Biochemist: The target is an HTH iclR-type domain-containing protein from the Brucella/Ochrobactrum group.

Target sequence: MASSKKISGPKSDGKYPDRNIDCQTAIAFRVVQLIEEAENSGWTAIEAAKAIQEVSRGLFVGHAGKDRNE

Starting minibinder: SKSNLEVIAELIEEVDAAIKEYRRENGGKDDEEDLAEIIEEIAQRFKKEGTPEQARQILKMAAILLLNFGVSEEMVEKVAERLKQ

Predicted structure:
Amino acid sequence: MASSKKISGPKSDGKYPDRNIDCQTAIAFRVVQLIEEAENSGWTAIEAAKAIQEVSRGLFVGHAGKDRNE
Amino acid sequence: SKSNLEVIAELIEEVDAAIKEYRRENGGKDDEEDLAEIIEEIAQRFKKEGTPEQARQILKMAAILLLNFGVSEEMVEKVAERLKQ
Repeated sequence: MASSKKISGPKSDGKYPDRNIDCQTAIAFRVVQLIEEAENSGWTAIEAAKAIQEVSRGLFVGHAGKDRNE
Repeated sequence: SKSNLEVIAELIEEVDAAIKEYRRENGGKDDEEDLAEIIEEIAQRFKKEGTPEQARQILKMAAILLLNFGVSEEMVEKVAERLKQ
């Protein structure tokens, strides 16, 4: 029903085991919903999943201030 | 029963746990066919226990997991086709 639920935060400040997987599980449902919306617009699920990877990679590179060599 | 959000979260956690165990047993080496088989088997079980909507969402999450673990796009397509059936 309510698909606007707040994304869960990390269990604690700083590093801890599985912090990365916790972040993935926290955002995963929104990513699935994004793929569903892309499908409604005519994209395949695999196309959309691949596009999400590429968009994220581009944003990461820009935020890190790297020019593609790091 | 379980919400769609809970189903997707549990799928990810179960796949993560299974891959960690596989890597422990396989000397840290990943085999593309093994990774795909592990993810597909777990996804099939979740699909079988879920609603039709959940099954469609599980397929999408399985595709993401396969890509994230480095499974080739060709194999992801084959697994996705099997999950549709």

All structures here are models, and the binding effects estimated from them have not been tested by experiment.

What does N4Y/K60L do to the starting binder?

Structural biologist: Computed binding goes down sharply. Originally, binder N4 rests on target F29, while binder K60 lies across target V32, I35 and E36 and forms a salt bridge with E39. Leucine cannot keep that bridge, but the variant has no reliable placement, so neither change can be singled out.

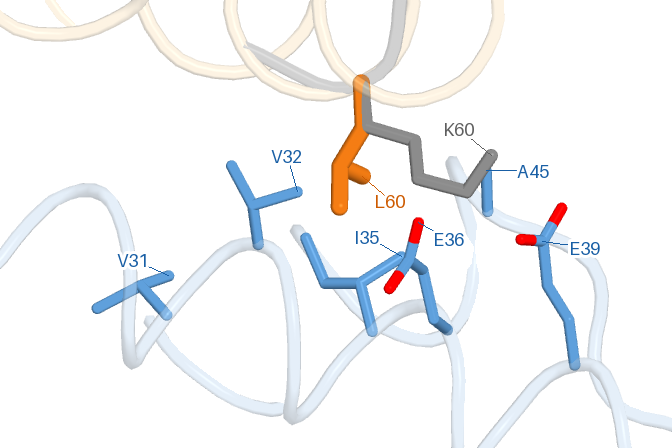
K60L is overlaid on the earlier design's pose near target V32, I35, E36 and E39, with the old side chain gray, the new one orange and target residues blue. Dashes in these pictures mark polar contacts in a single prediction; the text follows the consensus of the predictions, so the two can differ.

Biochemist: How does L5E fare?

Structural biologist: It is superior by the score and becomes the incumbent, the design that subsequent changes build on. Both side chains contact target F29 from the binder's first helix, and binder E13 now meets target T25. Glutamate may suit a partly exposed position, though these contacts don't settle the reason.

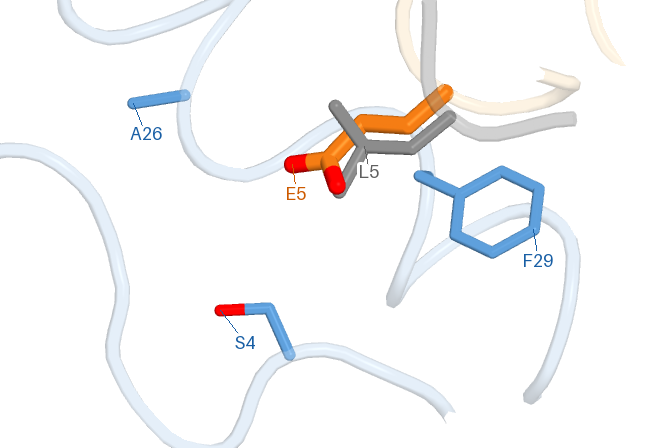
L5E is shown with target S4, A26 and F29.

Biochemist: And E5F/A9F?

Structural biologist: That variant is far inferior by the score. In the incumbent, binder E5 touches target F29 and binder A9 touches target T25. With both phenylalanines, the binding arrangement becomes uncertain. The rings may crowd the first helix's contact face.

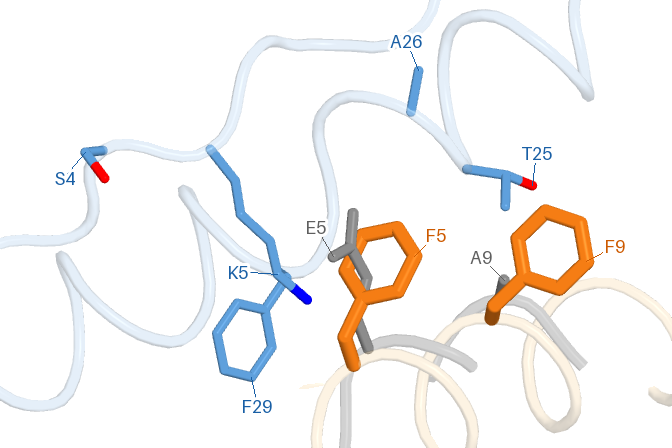
E5F/A9F appears beside target K5, T25 and F29.

Biochemist: What about A63I/A80V?

Structural biologist: Computed binding goes up, and both changes are kept. On the binder's third helix, A63 has no consistent partner, whereas I63 reaches target A45 and I46. Binder I64 also gains target V31, while binder E13 leaves target D22 and T25. Binder position 80 only grazes target I46 either way. Added hydrophobic packing is plausible, but neither change is tested alone.

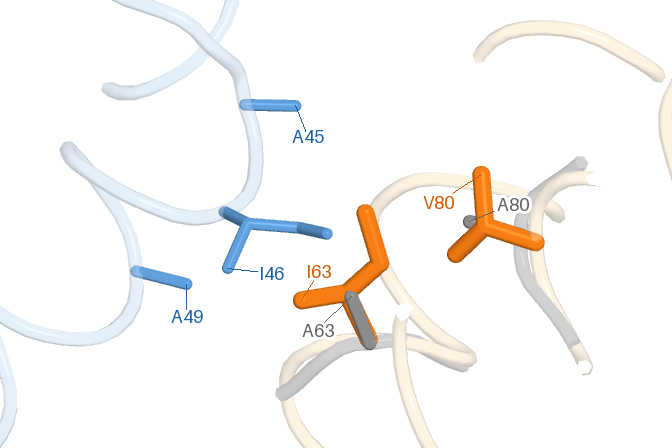
A63I/A80V is drawn with target A45, I46 and A49.

Biochemist: Where does E5L/E77Q land?

Structural biologist: It is inferior by the score. In this incumbent, binder E5 forms a salt bridge with target K5, which leucine loses while staying against target F29. On the fourth helix, binder position 77 contacts target I46 with either residue. The missing bridge may explain the decline.

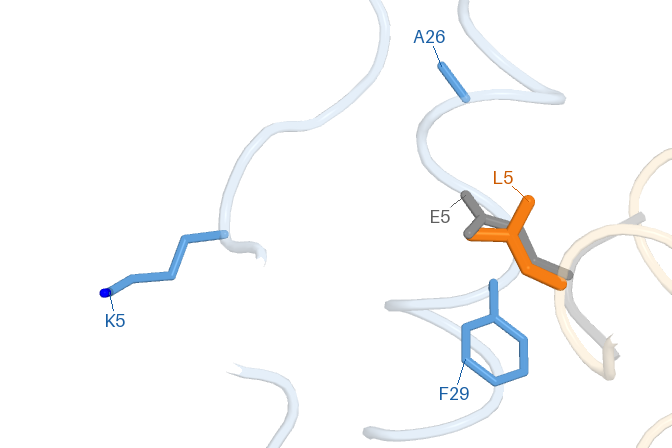
E5L is shown near target K5, A26 and F29.

Biochemist: What happens with N68D/G70H?

Structural biologist: Computed binding is about level, so the incumbent stays. Binder position 68, on the third helix, only brushes target Q53 before and after, and loop position 70 has no lasting target contact. Both seem peripheral.

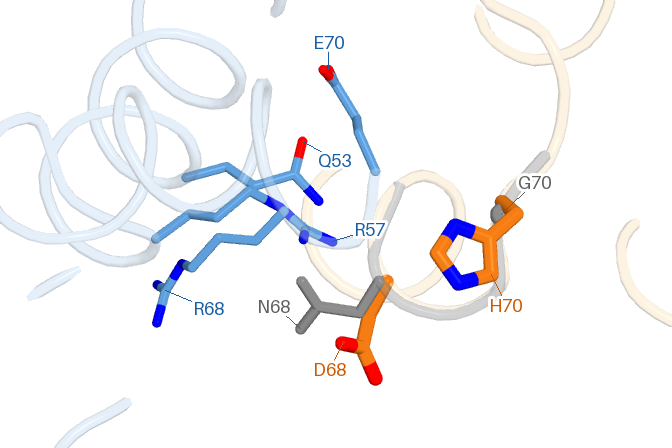
N68D/G70H appears with target Q53, R57, R68 and E70.

Biochemist: And K20D/M61L?

Structural biologist: Computed binding goes down. Binder K20 pairs with target D18, an attraction that aspartate cannot offer. Binder M61 lies against target A28 and V32, whereas the shorter, branched leucine only skims V32. Binder E13 also ends up near the similarly charged target D22. Any of these could contribute.

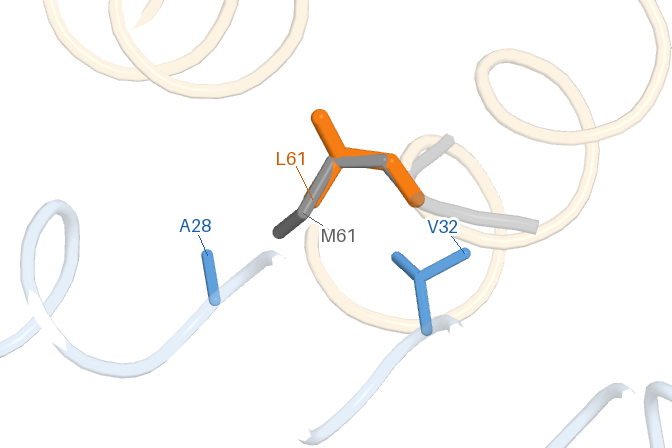
M61L is drawn beside target A28 and V32.

Biochemist: What does L35I do in the binder's second helix?

Structural biologist: The score is essentially unchanged, and the change is not kept. Neither residue makes sustained contact with the target, so this conservative swap probably leaves the binding face much as it is.

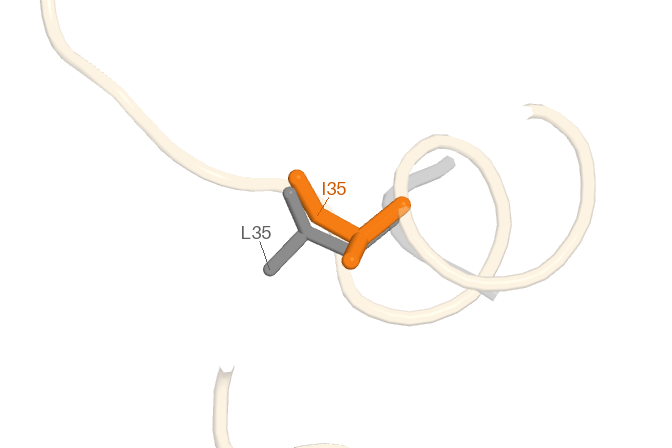
Binder L35I is shown with no target residue close enough to draw.

Biochemist: How does K20R/L67S compare?

Structural biologist: By the score, it is inferior. Binder R20 preserves the bridge to target D18. On the third helix, binder L67 contacts target A49 and K50 and makes a backbone hydrogen bond with Q53, all of which serine loses. That loss is the likelier cause, although the pair doesn't isolate it.

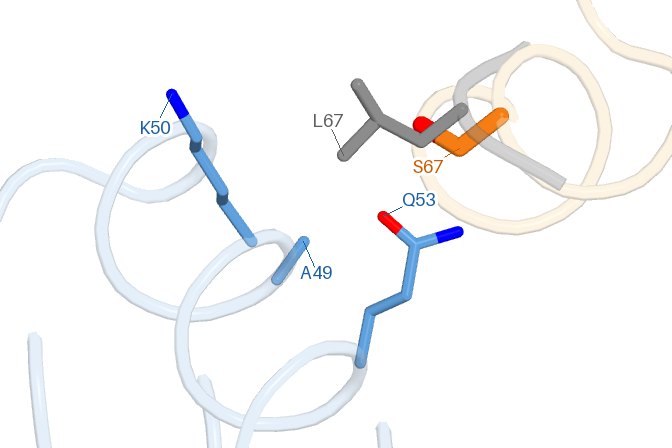
L67S appears with target A49, K50 and Q53.

Biochemist: What about E5W/K60H?

Structural biologist: Computed binding goes down a long way. Binder W5 touches target K5 and F29 but lacks glutamate's salt bridge. Binder H60 retains lysine's packing partners, yet its link to target E39 becomes a hydrogen bond. Binder I8 also loses target F29. Touching the same residues apparently cannot replace pairing their charges.

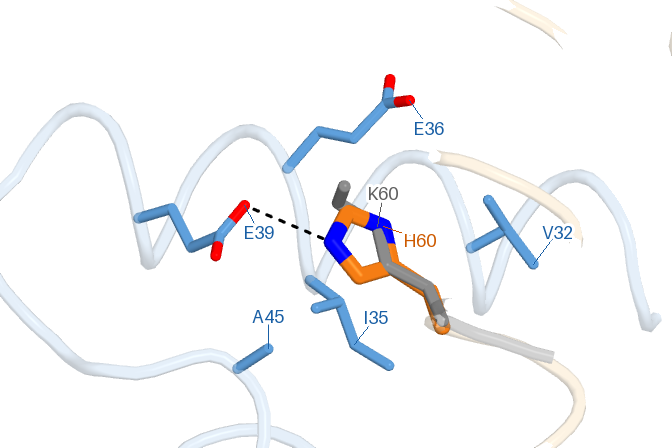
K60H is shown among target V32, I35, E36 and E39.

Biochemist: And I12M/I63R?

Structural biologist: It is much inferior by the score. Binder M12 fits more closely than isoleucine against target Q24, T25 and A28. Binder R63 still meets target A45 and I46, but binder V76 loses its contact with that isoleucine. A charge on this nonpolar patch may be costly, though methionine could share the blame.

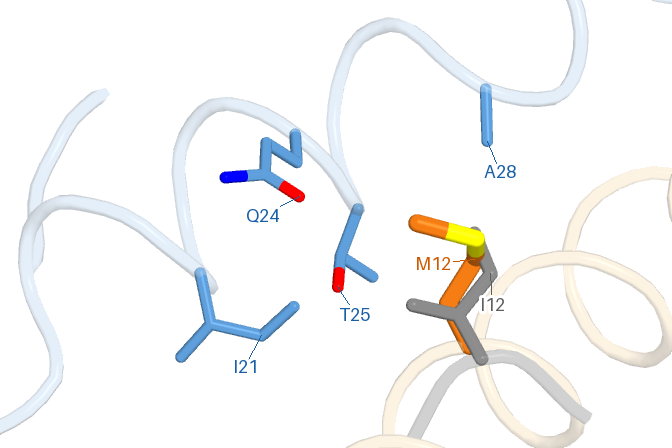
I12M is drawn with target I21, Q24, T25 and A28.

Biochemist: What does I8F do by itself?

Structural biologist: Computed binding goes down. Binder I8 contacts target F29, and the ring extends that to A28 and V32. Meanwhile, binder Q57 loses target F29, and binder E73 loses its bridge to target K50. The extra bulk may shift the binder at the expense of other contacts.

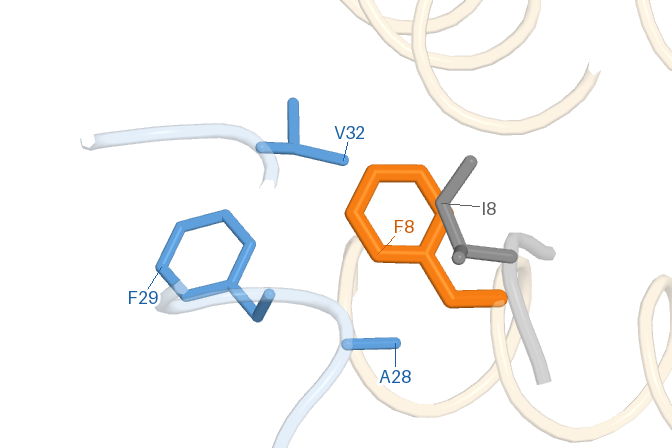
I8F appears beside target A28, F29 and V32.

Biochemist: And N4V?

Structural biologist: This one is inferior by the score. Both residues rest against target F29 near the start of the binder's first helix. Binder I8 gains target V32, while binder Q57 loses target F29. A polar residue may suit this edge, but the contacts give no clear explanation.

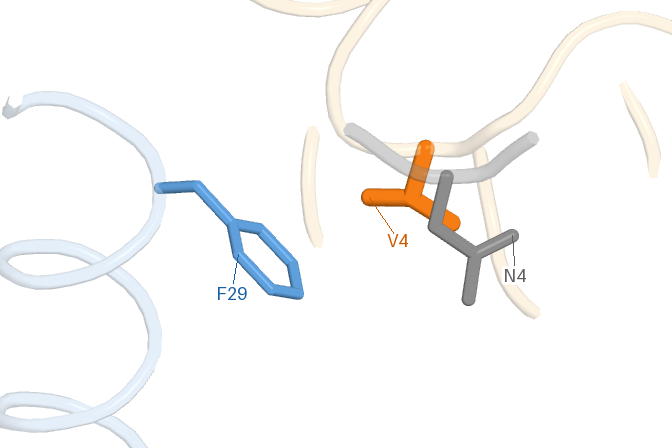
N4V is shown with target F29.

Biochemist: How does I12V/E13R turn out?

Structural biologist: Computed binding goes up, making this the incumbent. Binder E13 only grazes target T25, whereas R13 hydrogen-bonds to it and forms a salt bridge with target D22. Binder V12 settles against target T25, replacing isoleucine's loose contacts. Reversing the charge beside an aspartate is a likely benefit, though valine's share is unknown.

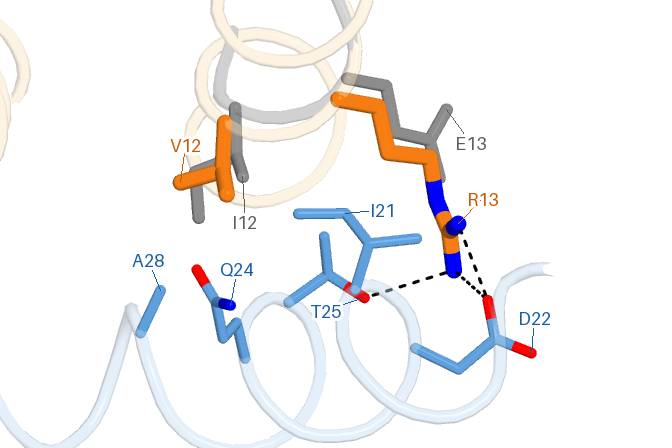
I12V/E13R is drawn with target D22, Q24, T25 and A28.

Biochemist: What does I8F do on this background?

Structural biologist: Here it is far inferior by the score. Binder I8 sits against target A28 and F29, while phenylalanine meets F29 and V32. With the same single change losing on two backgrounds, the site seems to fit isoleucine better than a rigid ring.

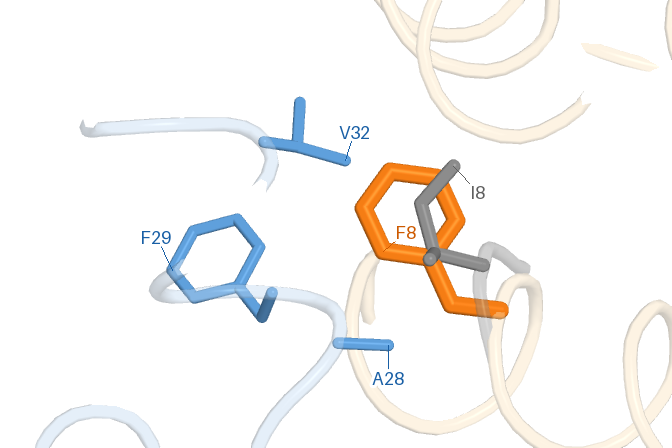
I8F is shown near target A28, F29 and V32.

Biochemist: What about I63W/E73W?

Structural biologist: Computed binding goes down steeply. Binder W63 adds target A49 to isoleucine's partners. Binder W73, on the fourth helix, touches target I46 and K50 but gives up glutamate's bridge to that lysine. Binder L67 and V76 lose target K50 and I46, respectively, suggesting that the large rings displace their neighbors.

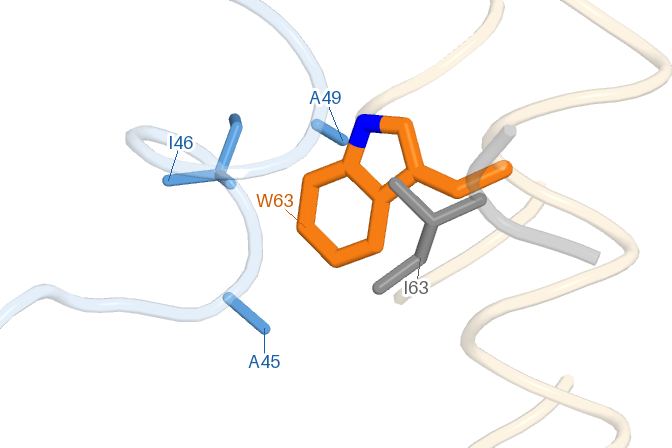
I63W appears with target A45, I46 and A49.

Biochemist: And V12Q/E77W?

Structural biologist: The pair is inferior by the score. Where binder V12 simply contacts target T25, glutamine hydrogen-bonds to target Q24 and the T25 backbone. Binder W77 engages target I46 more fully than glutamate does. However, binder R13 loses its bridge to target D22, which may outweigh those additions.

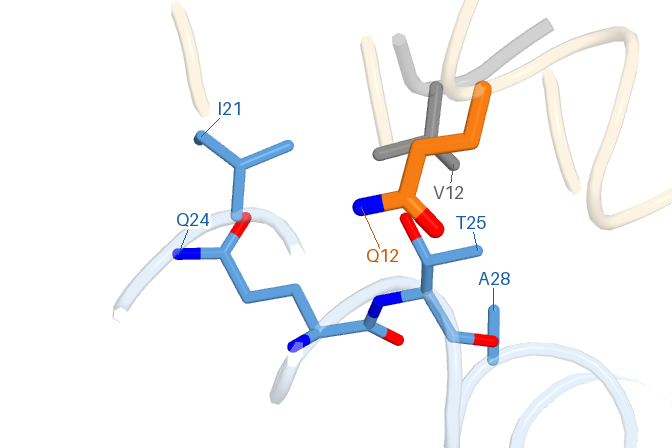
V12Q is drawn beside target I21, Q24, T25 and A28.

Biochemist: How does I64V/L67F fare?

Structural biologist: It is superior by the score, and both changes carry forward. Binder F67 keeps leucine's contacts and also reaches target I46, as binder V80 now does. Binder V64 only skims target V31 and I35, where isoleucine sits snugly. The smaller residue may let the nearby ring settle, but their effects are not separated.

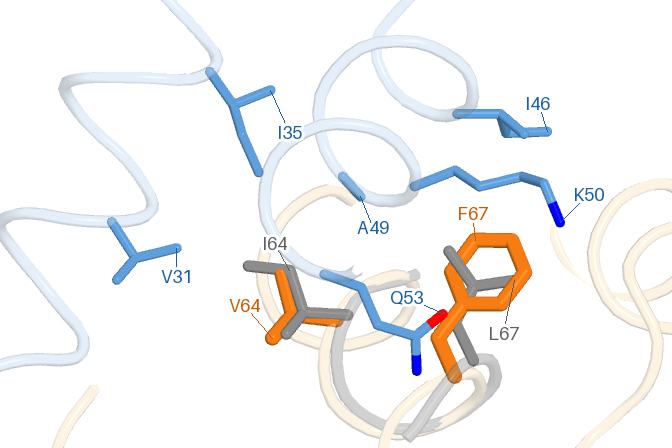
I64V/L67F is shown with target V31, I35, I46, A49, K50 and Q53.

Biochemist: What happens with A9F/F67W?

Structural biologist: Computed binding goes down greatly. Binder F9 presses against target T25 and A26, where alanine only brushes T25. Binder W67 retains target A49 and K50 but loses I46 and the backbone hydrogen bond with Q53. Either ring could be too large for its site.

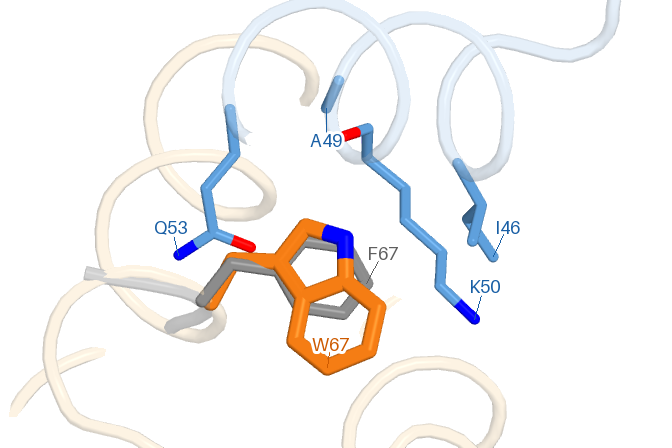
F67W appears beside target I46, A49, K50 and Q53.

Biochemist: Which design ranks highest overall?

Structural biologist: The incumbent carrying L5E/I12V/E13R/A63I/I64V/L67F/A80V. It is far superior to the start by the score, and its interface is predicted with confidence.

Its sequence: SKSNEEVIAELVREVDAAIKEYRRENGGKDDEEDLAEIIEEIAQRFKKEGTPEQARQILKMAIVLLFNFGVSEEMVEKVVERLKQ

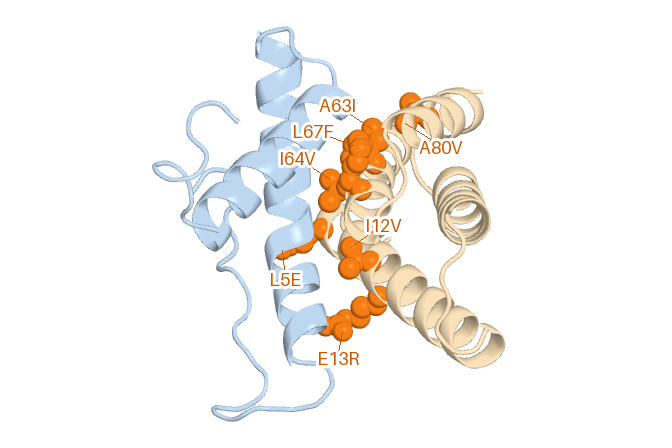
The whole final complex shows the target in pale blue and the binder in pale orange, with side chains that differ from the start as orange spheres.

Biochemist: So what does this target want from a binder?

Structural biologist: The predictions favor a fitted hydrophobic center bordered by complementary charges. Binder I8 and M61 cover target A28, F29 and V32. Binder I63, F67, V76 and V80 gather around target I46, with I63 and F67 also reaching target A49. Aliphatic side chains suit most of these positions, while binder position 67 accommodates phenylalanine when paired with V64.

Around that center, the models favor positive binder residues R13, K20 and K60 opposite target D22, D18 and E39, respectively, and negative binder E73 opposite target K50. They also support polar binder N4 and E5 beside target F29, and retain a hydrogen bond from binder Q57 to target E36.

The predictions argue against giving up those salt bridges or putting phenylalanine at binder position 8. From paired changes only, they also disfavor aromatic residues at binder positions 5 and 9, arginine or tryptophan at 63, and serine or tryptophan at 67. A larger side chain often touches more of the target while computed binding goes down, so added contact should be weighed against the packing and charge pairs it disturbs.